# Tuning a minibinder against CusF, one mutation at a time

The target was the copper-binding protein CusF from Alphaproteobacteria.

Target sequence: MKGMSGMAGMDKKAPAAKTGQGVGVITAIDAKANKLTIQHGPIPAVGWPAMTVAFKANPPTLLRGLRVGQRIGFDVKTQGMAAEVTAVRPQ

Starting binder sequence: QRYIMTFTADGRTFRITRRDYEVEEDPNFSYADLIVRLYRESLRILRENGLTGPPTFTFIEEDD

Modelled complex:
């Protein structure tokens, strides 16, 4: 039942992840808390308007080289009560 | 844990706060759903106060 049998064995025991892409300006970085605050435009894939949100970064090394005021493209993934930036691209 | 939507229109600032125990009762309710819910509530509050200027929205998660 808890198959390590190797055939596409992901059960539906958690909410499905939702992903989206946004563009925005970094307004704060808290490396100790692994947080990245972005004032971003709409992200229709997750139903968000233009807004400012503080995200966790995954992996945390995404924060390296980022600066407050930098305009970035980014990927967001939400699953349950977790929301993370999973990729960052300079704009 | 508490979740705070701060919104500003026409120079006036409002806040909606939700605690983690208020939002975790539905196992299918996600972080994205919470943001959408609070956004919709923010729009209702703006309408009730007659504010029509372009609003701004900030959502944060804050530790107790």
């Amino acid at each position: 039942m808890k198959g390590m049998s190797g055939m596409a064995g992901m059960d539906k025991k958690a909410p499905a992840a939702k992903t989206g892409q946004g563009v925005g300006v970094i307004t704060a970085i808290d490396a100790k808390a692994n947080k990245l605050t972005i004032q971003h435009g709409p992200i229709p894939a997750v139903g968000w308007p233009a807004m400012t949100v503080a995200f966790k970064a995954n992996p945390p090394t995404l924060l390296r080289g980022l600066r407050v005021g930098q305009r970035i493209g980014f990927d967001v993934k939400t699953q349950g009560m977790a929301a993370e930036v999973t990729a960052v691209r300079p704009q | 844990q508490r979740y705070i939507m701060t919104f500003t229109a026409d120079g006036r600032t409002f806040r909606i706060t939700r605690r983690d125990y208020e939002v975790e009762e539905d196992p299918n309710f996600s972080y994205a759903d919470l943001i959408v819910r609070l956004y919709r509530e923010s729009l209702r509050i703006l309408r009730e106060n007659g504010l029509t200027g372009p609003p701004t929205f900030t959502f944060i998660e804050e530790d107790d």

All structures and binding effects described here were computed, not measured.

## Step 1: V36A

Put simply, V36A was predicted to make this binder stick to the target less tightly. Val36, in the binder's first helix, rested against the target's Gly47, which alanine could hardly reach. Glycine has no side chain to offer, so the binder probably had to supply the bulk that closed this gap. The starting design remained the baseline.

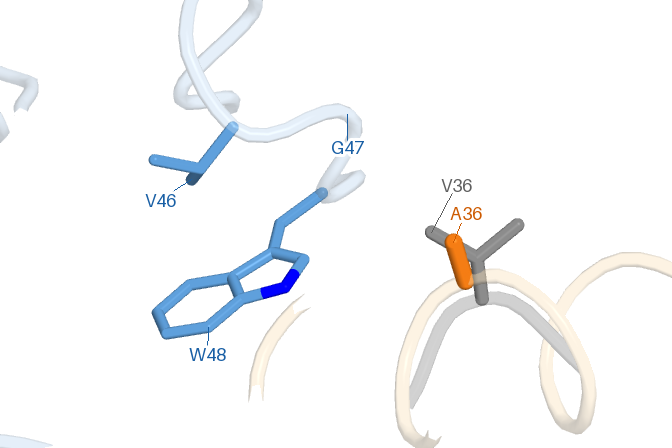
V36A near the target's Gly47, with the old side chain in gray, the new one in orange and target residues in blue. Here and below, any dashes link polar atoms that lie close in one sampled model; only those that persist from model to model count as bonds in the text.

## Step 2: T58N

When T58N was modeled, the stability of the complex was essentially unaffected. Thr58, on the binder's third strand, lay against the target's Thr52, while asparagine only grazed it. Losing most of that contact without a clear penalty suggested that it contributed little. With nothing gained, the baseline kept threonine.

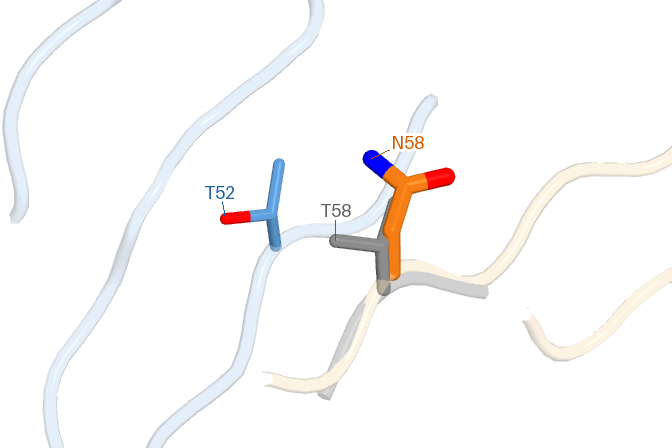
T58N beside the target's Thr52.

## Step 3: V36T

The V36T variant was predicted to bind less tightly than the baseline. Threonine resembles valine in shape but has a hydroxyl in place of a methyl group. Here it traded valine's packing against the target's Gly47 for a hydrogen bond to that residue's backbone. A polar group must shed water to make such a bond, and the exchange apparently did not pay. Val36 stayed.

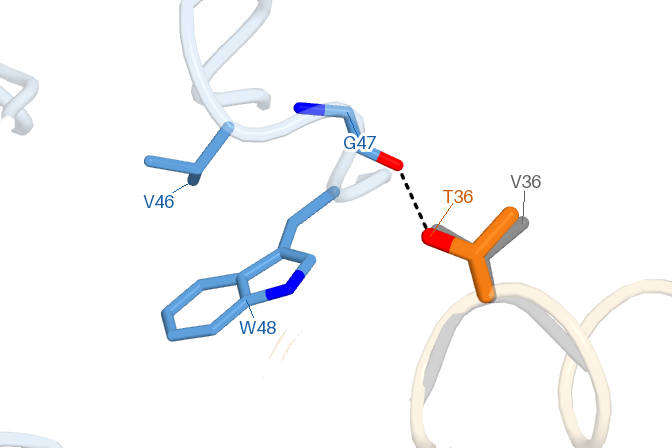
V36T with the target's Val46, Gly47 and Trp48.

## Step 4: I35Y

Consider I35Y, which worsened predicted binding. Ile35, in the binder's first helix, nestled against the target's Trp48 and Met51. Tyrosine kept those partners and also reached the target's Met81, but the binder sat differently on the target. The larger ring may not have fitted the original arrangement, so the mutation's extra reach was no sign of a better fit. It was dropped.

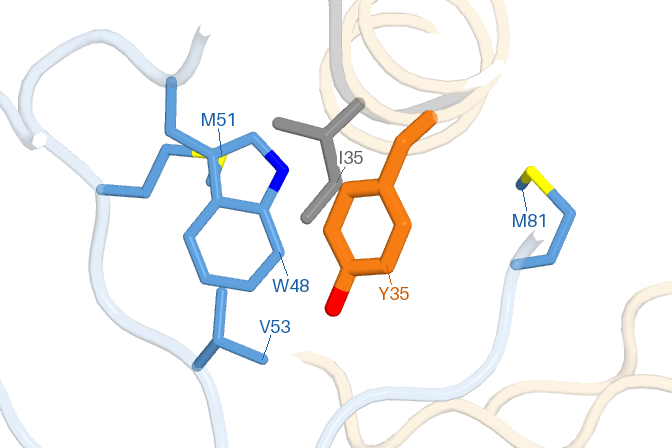
I35Y among the target's Trp48, Met51, Val53 and Met81.

## Step 5: Y39W

Here's the takeaway for Y39W: predicted binding improved. Both the old tyrosine and the new tryptophan, in the binder's first helix, leaned on the target's Pro49. Aromatic faces pair well with proline rings, and the broader indole plausibly covered this one better. Elsewhere, the backbone of the binder's Glu61 gained a hydrogen bond to the target's Lys35. Trp39 became part of the baseline.

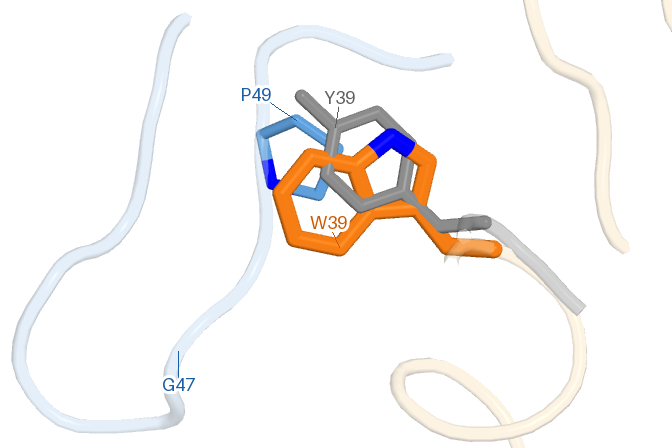
Y39W next to the target's Gly47 and Pro49.

## Step 6: S30T

In short, S30T left the modeled binder sticking to the target about as well as before. Ser30, in the binder loop leading into the first helix, only brushed the target's Gly80 and Met81. Threonine added equally faint contacts with the target's Ala16, Lys18 and Thr78. None amounted to firm packing, which may be why the extra methyl made little difference. Serine was retained.

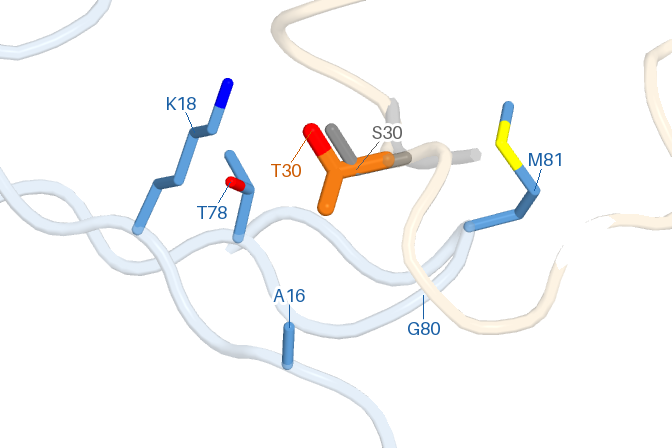
S30T with the target's Ala16, Lys18, Thr78, Gly80 and Met81.

## Step 7: A32F

When A32F was modeled, the complex with the target was stabilized. Ala32, in the binder's first helix, touched the target's Trp48 and hydrogen-bonded to it through its own backbone. Phenylalanine preserved these interactions and extended to the target's Lys18, Thr19, Val46, Val76 and Thr78. The binder's Tyr31 also came to rest against Trp48.

Alanine had apparently left room in a largely nonpolar hollow that a ring could fill. Phe32 joined Trp39 in the baseline.

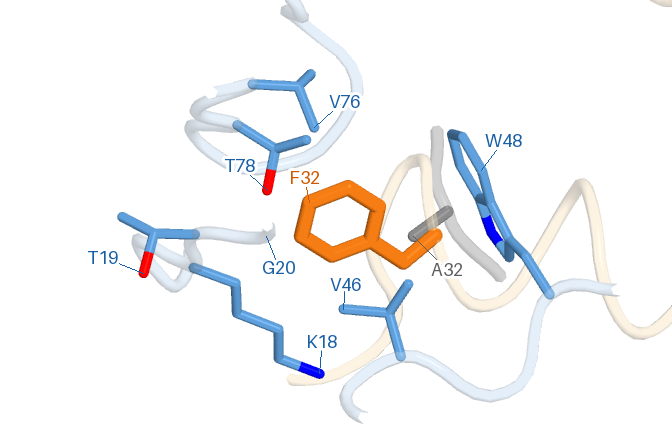
A32F amid the target's Lys18, Thr19, Val46, Trp48, Val76 and Thr78.

## Step 8: I35L

The I35L variant was computed to bind far less tightly than the baseline. Leucine met the same target residues as isoleucine, Trp48 and Met51, but its helix neighbor Val36 lost contact with the target's Gly47. New contacts from the binder's Ser30 to the target's Gly80, and from its Trp39 to Met51, did not compensate. Since tyrosine had also fared poorly here, the site seemed to depend on isoleucine's particular shape, and Ile35 was kept.

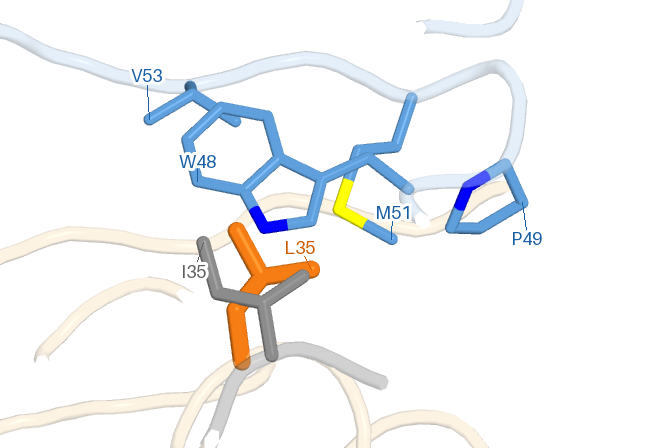
I35L with the target's Trp48, Pro49, Met51 and Val53.

## Step 9: L34E

Consider L34E, which sharply worsened predicted binding. Glutamate still touched the target's Met81 from the binder's first helix, as leucine had, but the binder shifted. Its Met5, Val23 and Tyr31 came away from the target's Met51, Met81 and Trp48, respectively, although other contacts formed. A charged carboxylate is a poor partner for methionine's nonpolar side chain, a likely cause of the disruption. Leu34 remained.

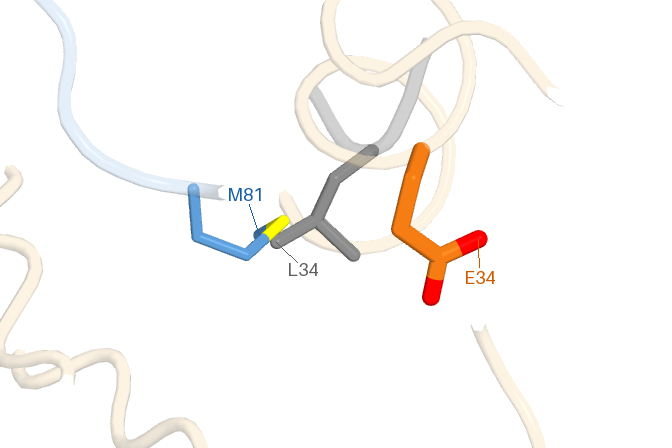
L34E beside the target's Met81.

## Step 10: Y31L

The takeaway for Y31L was that modeled binding deteriorated. Tyr31, at the start of the binder's first helix, lay against the target's Trp48, Thr78, Met81 and Ala83 and shared a backbone hydrogen bond with its Gly80. Leucine contacted only the target's Met81, Ala82 and Ala83, and the hydrogen bond disappeared. The shorter side chain probably could not span this patch, and the baseline kept tyrosine.

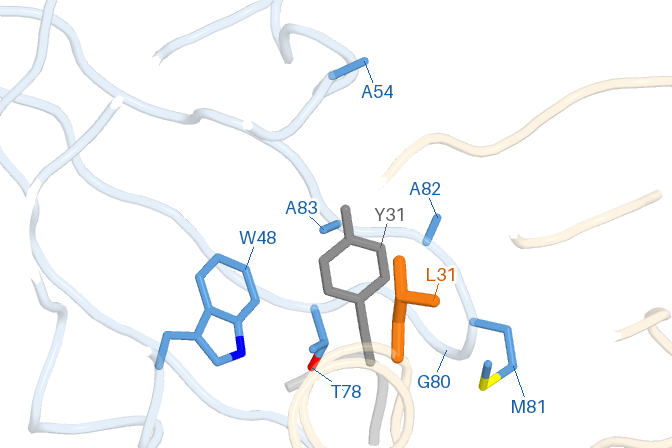
Y31L among the target's Trp48, Thr78, Gly80, Met81, Ala82 and Ala83.

## Step 11: F32R

Put simply, F32R was predicted to loosen the binder's grip greatly. Arginine kept the backbone hydrogen bond to the target's Trp48 and still touched Lys18, Val46 and Trp48, but gave up Thr19, Val76 and Thr78. Among other losses, the salt bridge between the binder's Asp33 and the target's Lys18 broke. A positive charge was probably unwelcome in a nonpolar hollow bordered by a lysine. Phe32 stayed.

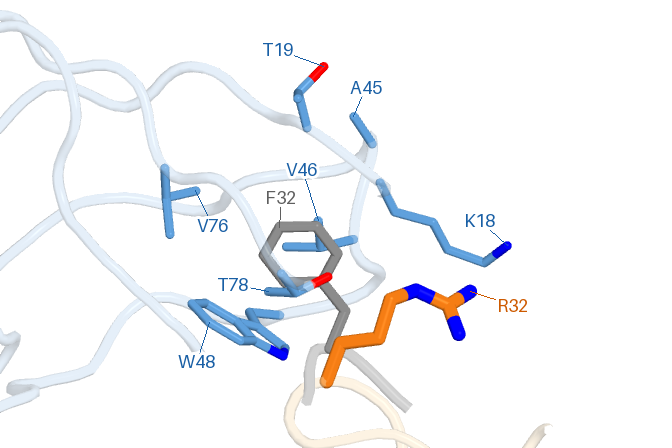
F32R with the target's Lys18, Thr19, Val46, Trp48, Val76 and Thr78.

## Step 12: D33E

When D33E was modeled, the complex was strongly destabilized. Glutamate, in the binder's first helix, retained aspartate's salt bridge with the target's Lys18 and even added packing against it. Elsewhere, the binder's Tyr3 lost contact with the target's Met81. These changes did not clearly explain so large a penalty, though the longer side chain may have strained the fit. Asp33 was retained.

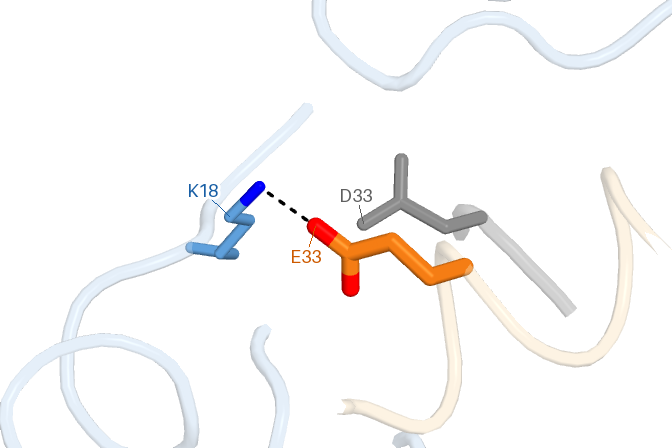
D33E next to the target's Lys18.

## Step 13: Y3K

The Y3K variant was predicted to bind much less tightly than the baseline. Tyr3, on the binder's first strand, had rested on the target's Met81. With lysine there, the binder could not be placed reliably on the target, so its new contacts were unknown. Exchanging a ring for a flexible, charged chain may have disturbed either the interface or the binder's own fold. The mutation was discarded.

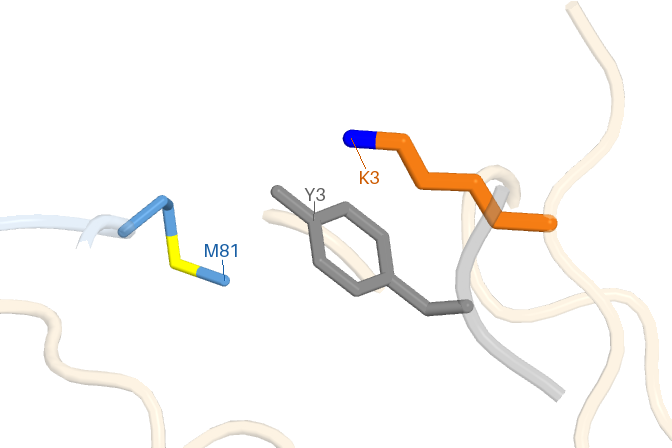
Y3K near the target's Met81, with the variant laid onto the baseline's pose.

## Step 14: F59L

Consider F59L, which weakened computed binding. Phe59, on the binder's third strand, formed backbone hydrogen bonds with the target's Thr52 and Ala54 and touched its Val53. Leucine kept all of this. Farther off, the binder gained contacts around the target's Met81, while its Tyr31 lost the target's Thr78. The contacts offered no clear explanation, although a ring may cover Val53 better. The baseline was unchanged.

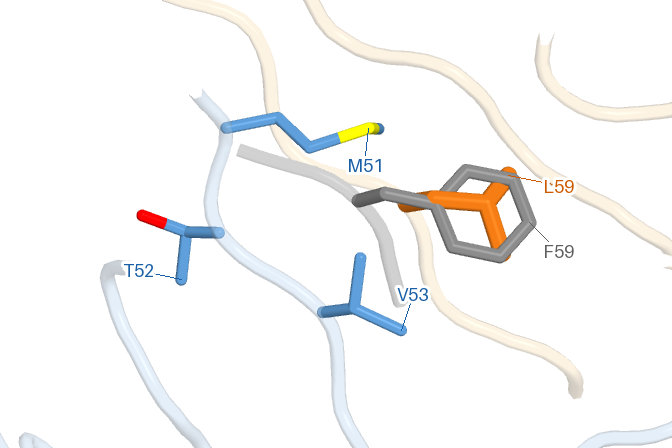
F59L alongside the target's Met51, Thr52 and Val53.

## Step 15: Y31S

Here's the takeaway for Y31S: predicted binding deteriorated. Serine hydrogen-bonded to the target's Thr78 and still touched Met81, but it lost tyrosine's contacts with Trp48 and Ala83 and the backbone bond with Gly80. Together with Y31L, this suggested that neither a smaller nonpolar group nor a new polar bond could replace the ring's broad coverage. Tyr31 stayed.

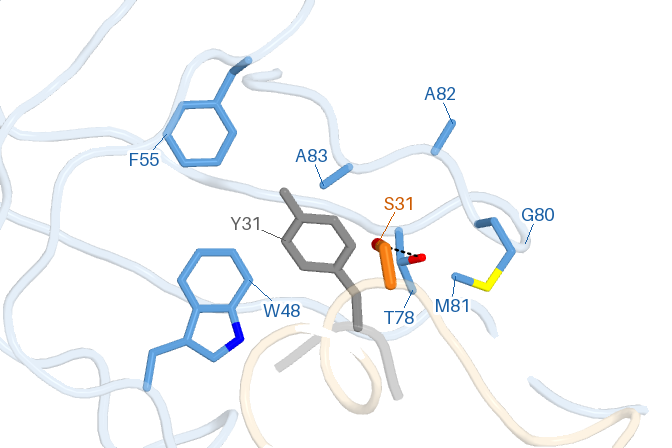
Y31S with the target's Trp48, Thr78, Gly80, Met81 and Ala83.

## Step 16: F57Y

In plain terms, F57Y made the modeled binder stick far less tightly. Tyrosine, on the binder's third strand, preserved phenylalanine's contact with the target's Met51 and its backbone hydrogen bond with Thr52. However, the binder's Met5 lost touch with Met51, and its Thr58 with Thr52. The added hydroxyl may have lacked room or a polar partner, unsettling its surroundings. Phe57 was kept.

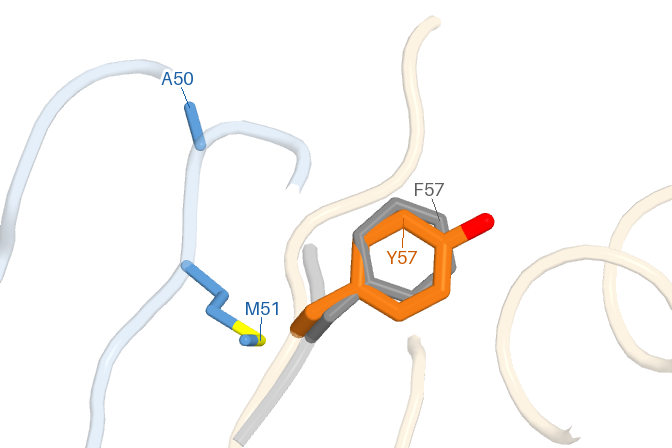
F57Y beside the target's Ala50 and Met51.

## Step 17: F59Y

When F59Y was modeled, the complex was stabilized. Tyrosine kept the third strand's backbone hydrogen bonds with the target's Thr52 and Ala54, as well as the contact with Val53. Elsewhere, the binder's Tyr31 reached the target's Phe55, while its Met5 and Phe57 came away from the target's Met51.

The hydroxyl had no evident partner on the target, so the cause was uncertain and may have been a subtle resettling of the interface. The same chemical swap had opposite predicted effects at binder positions 57 and 59. Tyr59 entered the baseline.

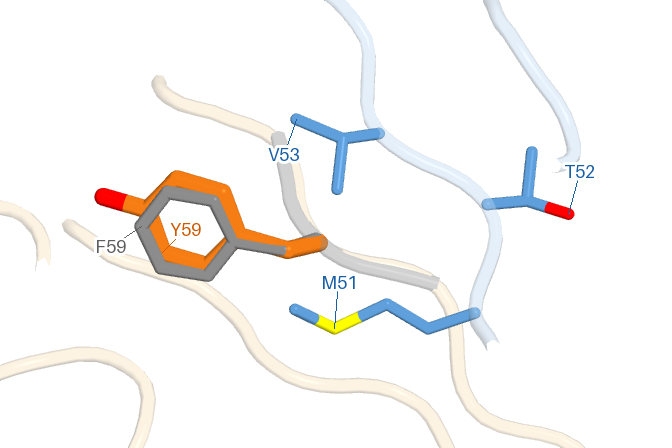
F59Y alongside the target's Met51, Thr52 and Val53.

## Step 18: S30I

The S30I variant was predicted to bind far less tightly than the baseline. By this stage, the binder's loop residue Ser30 lay against the target's Lys18. Isoleucine gave no trustworthy arrangement of the complex from which to read contacts. Threonine, also branched, had been tolerated in an earlier baseline, so greater bulk or loss of the hydroxyl seemed a likelier cause than branching alone. Ser30 remained.

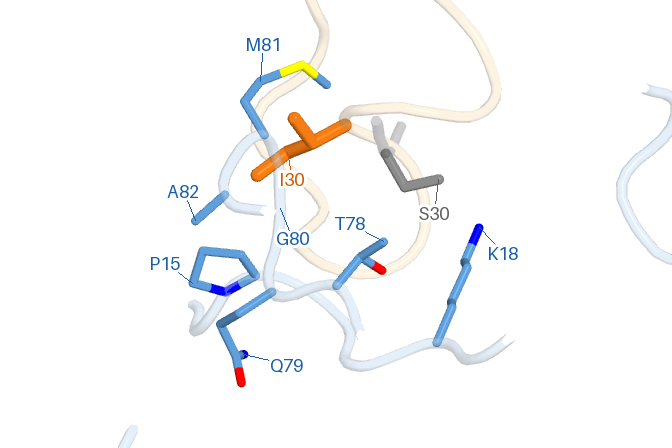
S30I near the target's Lys18, Thr78, Gly80 and Met81, with the variant laid onto the baseline's pose.

## The resulting design

The best design carried Y39W, A32F and F59Y. It was predicted to bind far better than the starting design, and its interface was modeled with confidence.

Final binder sequence: QRYIMTFTADGRTFRITRRDYEVEEDPNFSYFDLIVRLWRESLRILRENGLTGPPTFTYIEEDD

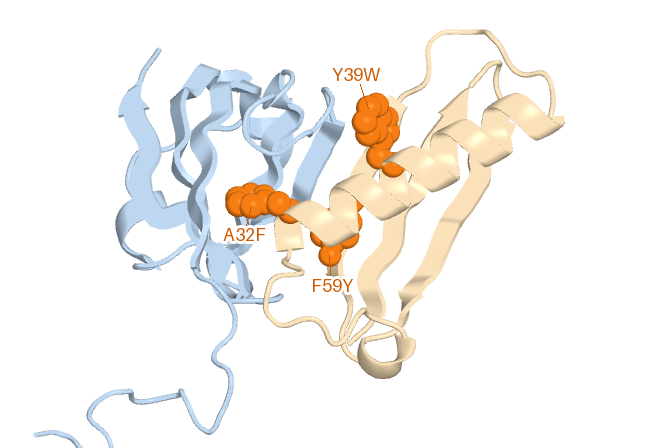
The whole final complex, with the target in pale blue, the binder in pale orange and the side chains changed by A32F, Y39W and F59Y as orange spheres.

## What this target wants from a binder

The predictions favored a binder helix that presented aromatic rings to the surface around the target's Trp48. On that helix, Tyr31 spanned the patch from Trp48 to the target's Met81, Phe32 reached toward the target's Val46 and Val76, and Trp39 covered the target's Pro49. Between the rings, the preferred residues were nonpolar Leu34, Ile35 and Val36, along with the short acid Asp33 facing the target's Lys18.

They also favored pairing the backbone of the binder's third strand with the target's Thr52 and Ala54, with phenylalanine at binder position 57 and tyrosine at 59. The binder's Tyr3 was best left alone, whereas its position 58 tolerated asparagine and position 30 tolerated threonine but not isoleucine.

The models argued against replacing the binder's nonpolar or aromatic contact residues with charged ones, removing the rings at positions 31 and 59, and trading packing for a hydrogen bond. Even conservative swaps such as I35L, D33E and F57Y carried large predicted costs, so chemical similarity was no guarantee of a fit.